A tryptophan on a beta strand is the landmark of this site, with other aromatic rings and several acidic side chains for company. The target is a DUF861 domain-containing protein from a Methylococcales bacterium, and the binder is a 64-residue minibinder that meets it with two helices. Every structure and binding outcome here is computed, not measured.

Target sequence: MSKITIEHNPSEERLNELGVSSWEIWEKEISKFPIDFDETECAYVLDGEILVTPKGEEPVRIVAGDLVSFHAGLDSQWEVVKPLRKHYSYAFPNGI

Starting binder: PPPPPPPLPERIRILRRRLRRREAYRERRRARAEAEGIDPDAYSQREREYAMLERELERLLALA

That tryptophan is the target's W26. Mutations are always in the binder, and each design is compared with the template, the best design so far.

## Y43H/S44R

What would you expect Y43H/S44R to do to binding? Probably weaken it a great deal, the prediction says.

The binder's Y43, on the second helix, lies against the target's W26, F33, I35, F37 and W78 and hydrogen-bonds to its E41 and K86. Next door, S44 hydrogen-bonds to target W26. With a smaller ring at 43 and a long, charged chain at 44, the binder has no reliable placement. Either change could be responsible.

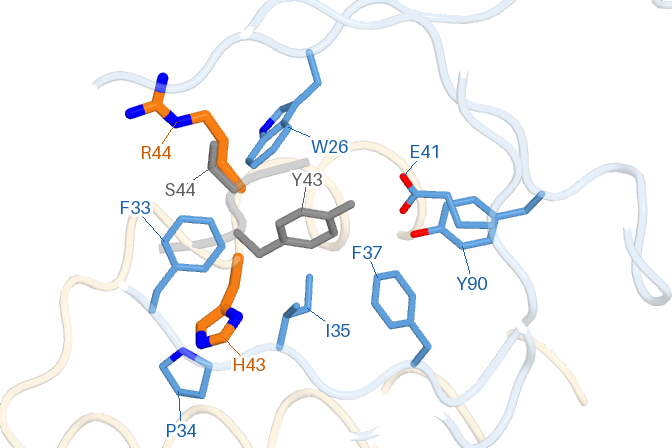
Y43H/S44R near target W26, F33, I35 and E41, with old side chains in gray, new ones in orange and target residues in blue. The close-ups each come from a single predicted structure, whose polar contacts are dashed; the text goes by what most predictions agree on, which may be fewer bonds.

## R32Y

Does the R32Y variant still hold onto the target as well as before? Yes, about as well, by prediction.

This first-helix arginine gives up salt bridges to target D36 and D75, and the tyrosine rests on target P34. The binder's R29 picks up D36, which may compensate. The template stays.

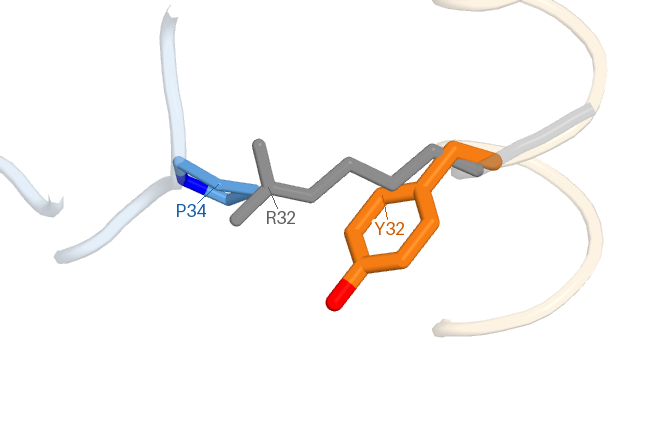
R32Y beside target P34, with the old binder laid onto the new pose.

## Q45D

What's the binding outcome of Q45D? A large predicted reduction.

The binder's Q45, on the second helix, nestles against target W26 and Y88 and hydrogen-bonds to E41, K86 and Y90. An amide can both donate and accept hydrogen bonds. Aspartate is shorter, cannot donate and would bring negative charge toward target E41, which may be why no dependable pose emerges.

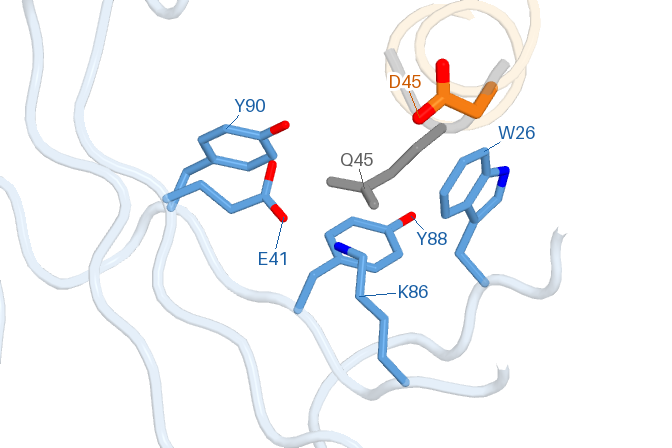
Q45D, laid onto the earlier design's pose, among target W26, E41, K86, Y88 and Y90.

## Q45R

Does Q45R make this a weaker binder? Yes, it is predicted to be far weaker.

No convincing complex forms. Arginine could in principle pair with target E41, but it is probably too long for glutamine's space, and target K86 is positive too.

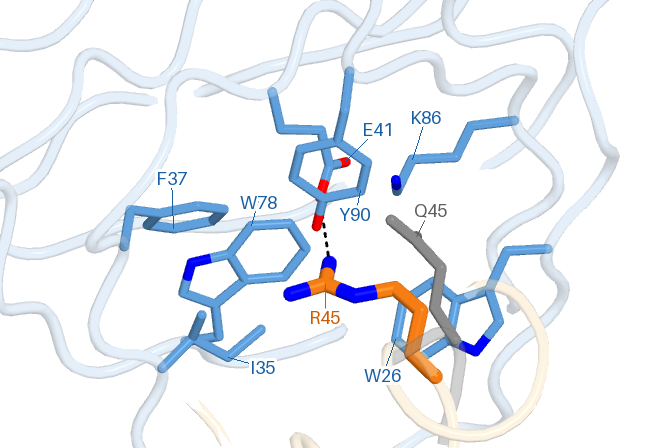
Q45R among target W26, F37, E41, K86 and Y90.

## R32V/Q45Y

Is R32V/Q45Y worth pursuing? No, its computed binding is much worse.

Valine cannot make R32's salt bridges, tyrosine puts a bulky ring in place of Q45's amide, and the binder's position becomes uncertain. Since R32 has already tolerated one replacement, Q45Y is the likelier cause, though this pair cannot prove it.

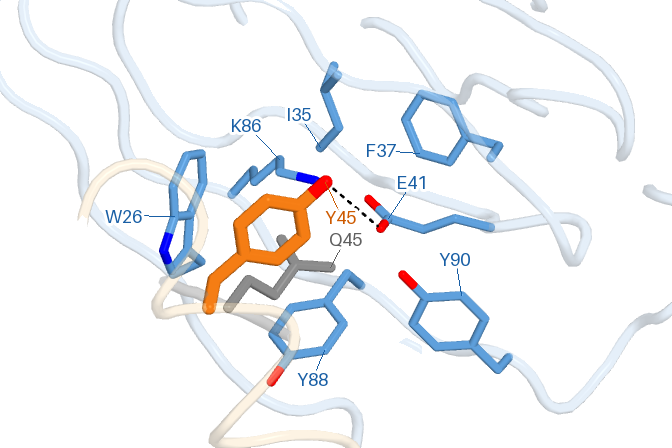
Q45Y among target W26, F37, E41, K86, Y88 and Y90.

## Q45L

What should Q45L do to the strength of binding? It is expected to weaken it sharply.

Leucine is close to glutamine in size but offers no hydrogen bonds to target E41, K86 or Y90. The model finds no trustworthy pose, suggesting that filling the space is not enough.

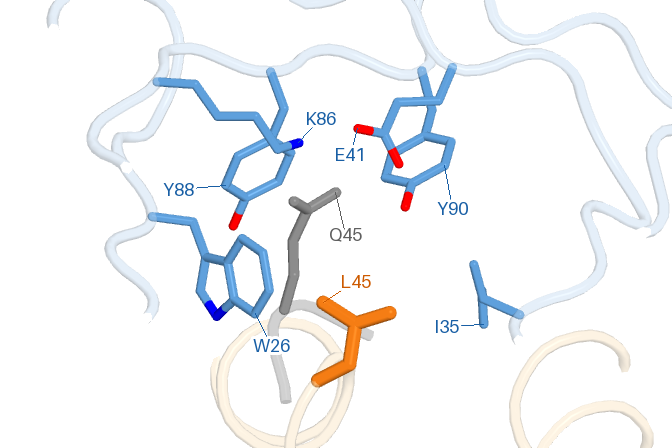
Q45L, laid onto the earlier design's pose, near target W26, E41, K86, Y88 and Y90.

## Q45N/M52R

Does Q45N/M52R keep its grip on the target? Yes, the modelled grip is about the same.

Asparagine hydrogen-bonds to target W26 and E41 and still touches Y88, though the bonds to K86 and Y90 go. Farther along the helix, R52 loses methionine's contact with target E24. Among the replacements for Q45, only this one keeps a neutral amide, which seems to be what the spot needs. The template is unchanged.

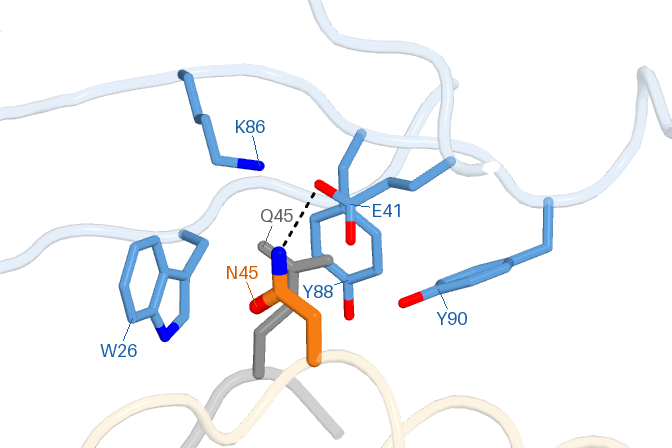
Q45N among target W26, E41, K86, Y88 and Y90.

## S44R

What happens to binding with S44R alone? It falls steeply in the prediction.

Serine's small hydroxyl hydrogen-bonds to target W26, whereas the arginine variant has no settled pose, perhaps for lack of room. This mutation could account for the Y43H/S44R result by itself, leaving the effect of Y43H unknown.

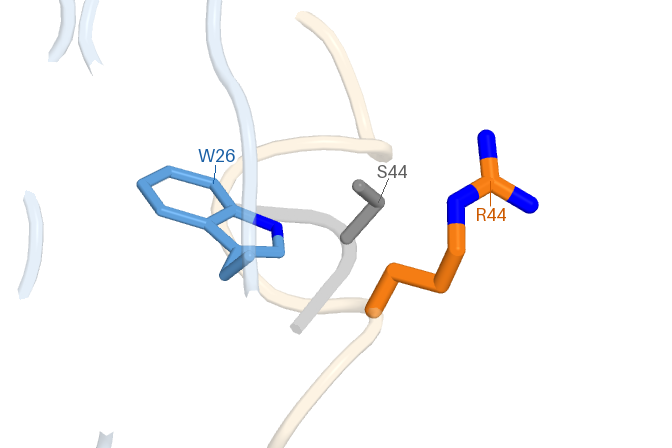
S44R beside target W26.

## R29N/E49H

Is R29N/E49H a weaker binder? Not weaker; it is predicted to be stronger.

Position 29, on the first helix, has no lasting contact with the target before or after. On the second helix, H49 keeps glutamate's contact with target Y90 and adds a hydrogen bond to E39. Removing a negative charge near that acidic loop plausibly helps, although neither mutation is tested alone. The binder's Y43 also shifts away from target W26 and F33 and bonds to the backbone of P34. This design becomes the template.

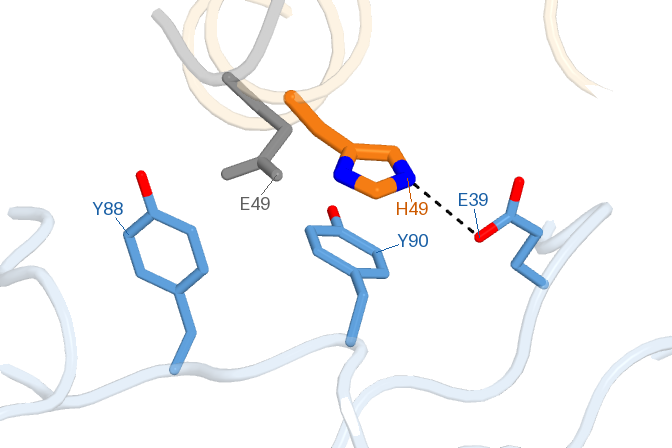
E49H near target E39, Y88 and Y90.

## A42G

Is A42G worth taking further? No, it is predicted to bind far worse.

The binder's A42, early in the second helix, sets its methyl group against target F33. Glycine loses that contact and makes a backbone hydrogen bond to target K28. Other contacts come and go, so they don't clearly explain so large a drop. The missing methyl and glycine's tendency to loosen helices may both contribute.

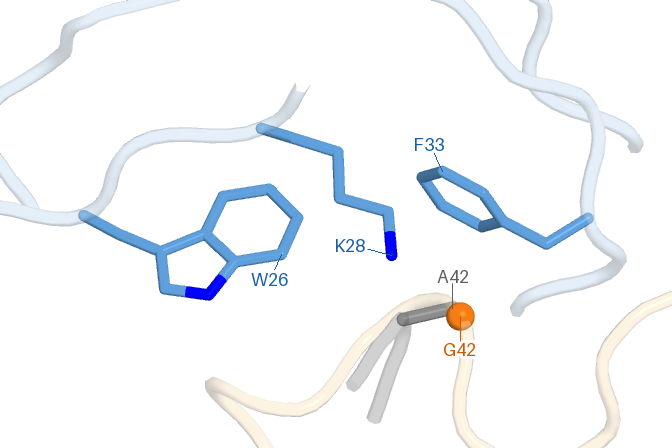
A42G near target W26, K28 and F33.

## Y43I/S44N

What would you expect from Y43I/S44N? Much weaker binding is the computed answer.

In the template, Y43 touches target I35 and bonds to the P34 backbone, while S44 bonds to W26. Isoleucine has neither ring nor hydroxyl, asparagine is larger than serine, and together they leave the binder without a credible pose. Their separate effects are unknown.

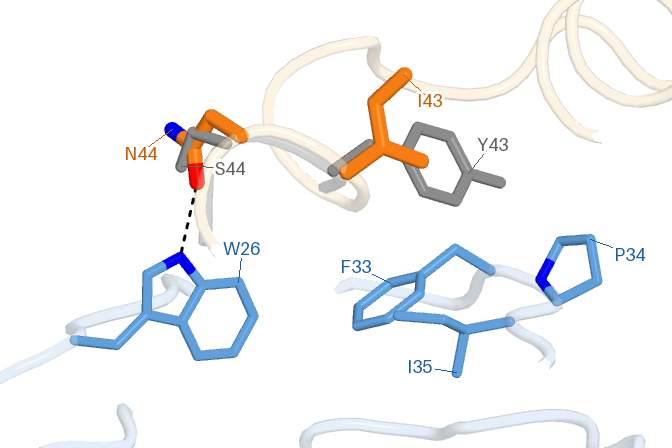
Y43I/S44N near target W26, F33, P34 and I35.

## R46F

Does the R46F variant hold on as well as the template? Yes, and even better, according to the model.

On the second helix, R46 forms a salt bridge with target D38 and a hydrogen bond with Y90. Phenylalanine instead lies against target I35 and Y90, so a nonpolar side chain appears to suit this spot better. The binder's R18 gains a bond to the Y90 backbone, while H49 loses its bond to target E39. R46F joins the template.

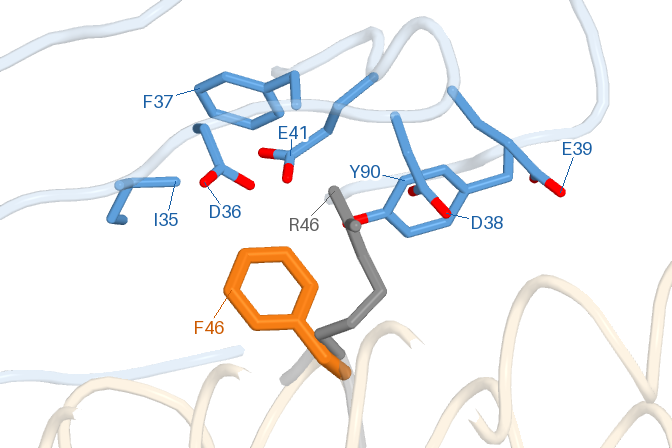
R46F near target I35, F37, D38 and Y90.

## M52A

What's the outcome of M52A? No meaningful shift in predicted binding.

By now the binder's M52 makes no consistent contact with the target, and neither does alanine. R18's bond to the backbone of target Y90 disappears at no evident cost. The template keeps methionine.

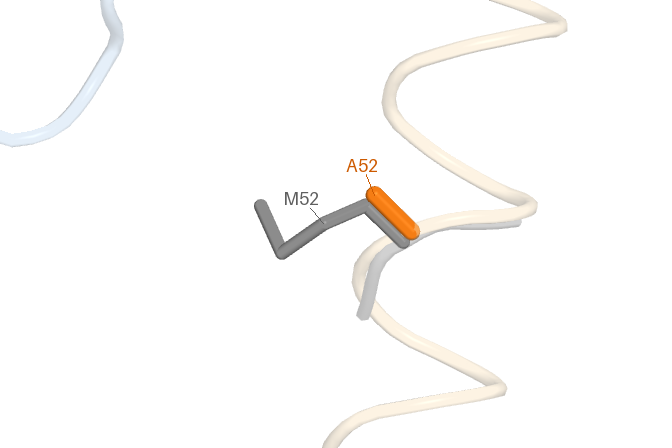
M52A, with no target residue close enough to be drawn.

## A42G/Y43F

Does A42G/Y43F weaken the binder? Yes, severely, in the prediction.

The pair removes the methyl that meets target F33 and the hydroxyl of Y43, whose partner is the target's P34 backbone. No reliable pose remains. A42G was already very costly alone, so this says little about Y43F.

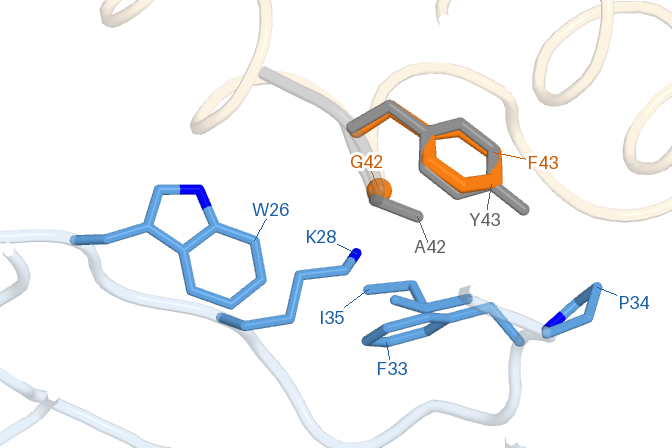
A42G/Y43F near target W26, K28, F33, P34 and I35.

## R22Y/Y43V

Is R22Y/Y43V worth pursuing? No, its modelled binding is far worse.

The first helix's R22 forms a salt bridge with target D38 and leans on E39. Tyrosine removes that charge, while valine removes Y43's ring and hydroxyl. The complex can no longer be placed with confidence, and either loss could be to blame.

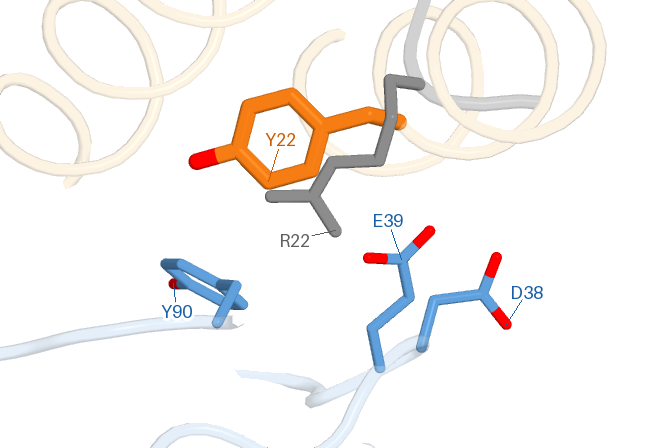
R22Y near target D38, E39 and Y90.

## I14L/F46I

What is I14L/F46I likely to do to binding? Strengthen it, the prediction says.

Position 14, on the first helix, has no regular contact with the target as either residue. I46 only grazes target I35 and Y90, where phenylalanine sat more fully, and the binder's R22 now reaches Y90. These contacts don't readily explain the gain, but position 46 apparently needs no aromatic ring. Both mutations enter the template.

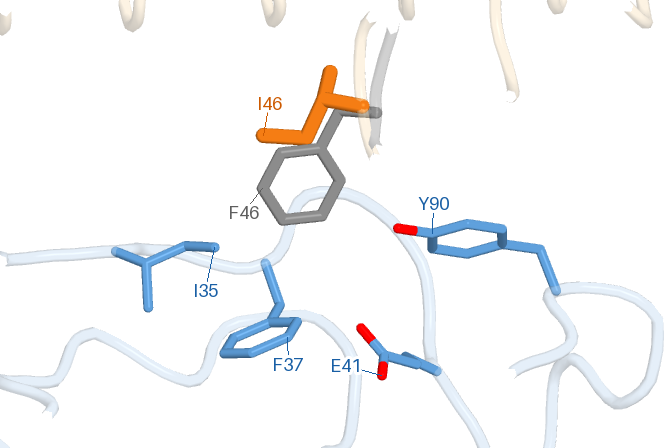
F46I near target I35, F37, E41 and Y90.

## R18H/D41N

Does R18H/D41N hold the target as well as before? No, it is predicted to hold on less well.

On the first helix, R18 has a salt bridge to target E39 and a bond to the Y90 backbone; histidine keeps just a hydrogen bond to E39. On the second, the binder's D41 pairs with target K28, whereas asparagine merely brushes K28 and W26. Losing these charge pairs probably explains the decline, in unknown shares. The template stands.

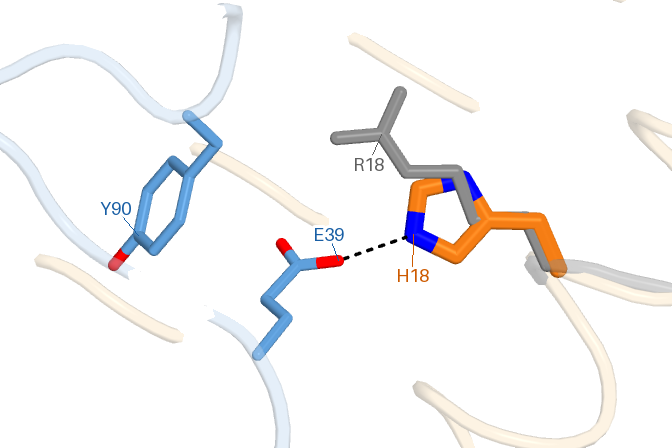
R18H near target E39 and Y90.

## What this target wants

The best design carries I14L/R29N/R46I/E49H and is predicted to bind far better than the start.

Final binder: PPPPPPPLPERIRLLRRRLRRREAYRERNRARAEAEGIDPDAYSQIERHYAMLERELERLLALA

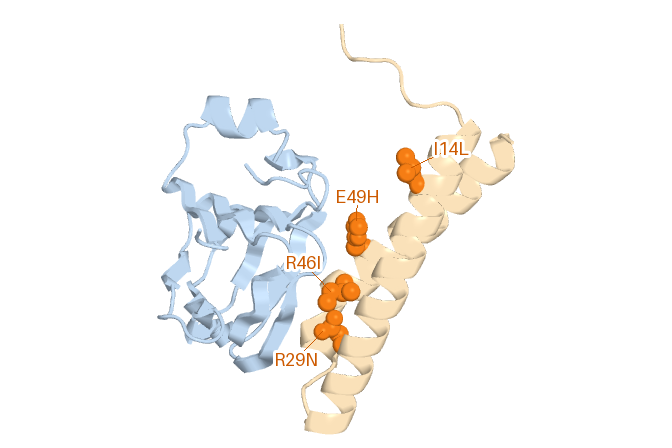
The final complex, with the target in pale blue, the binder in pale orange and side chains that differ from the start as orange spheres.

The predictions favor a closely fitted core on the binder's second helix: alanine at 42 against target F33, a small serine at 44 bonding to W26, and a neutral amide at 45 facing W26, E41 and Y88. Tyrosine at 43, by target P34 and I35, is the safe choice, though it is never changed alone. They also favor a nonpolar residue at 46 and, less certainly, histidine at 49 against target Y90.

Around that core, the best design matches charges. First-helix arginines at 18, 21, 22, 28 and 32 face the target's acidic D36, D38 and E39, and the binder's D41 meets target K28. Positions 32 and 52 show some room for variation. The changes to avoid are glycine at 42, arginine at 44, charged, bulky or purely nonpolar residues at 45, and giving up the charges at 18 and 41 together.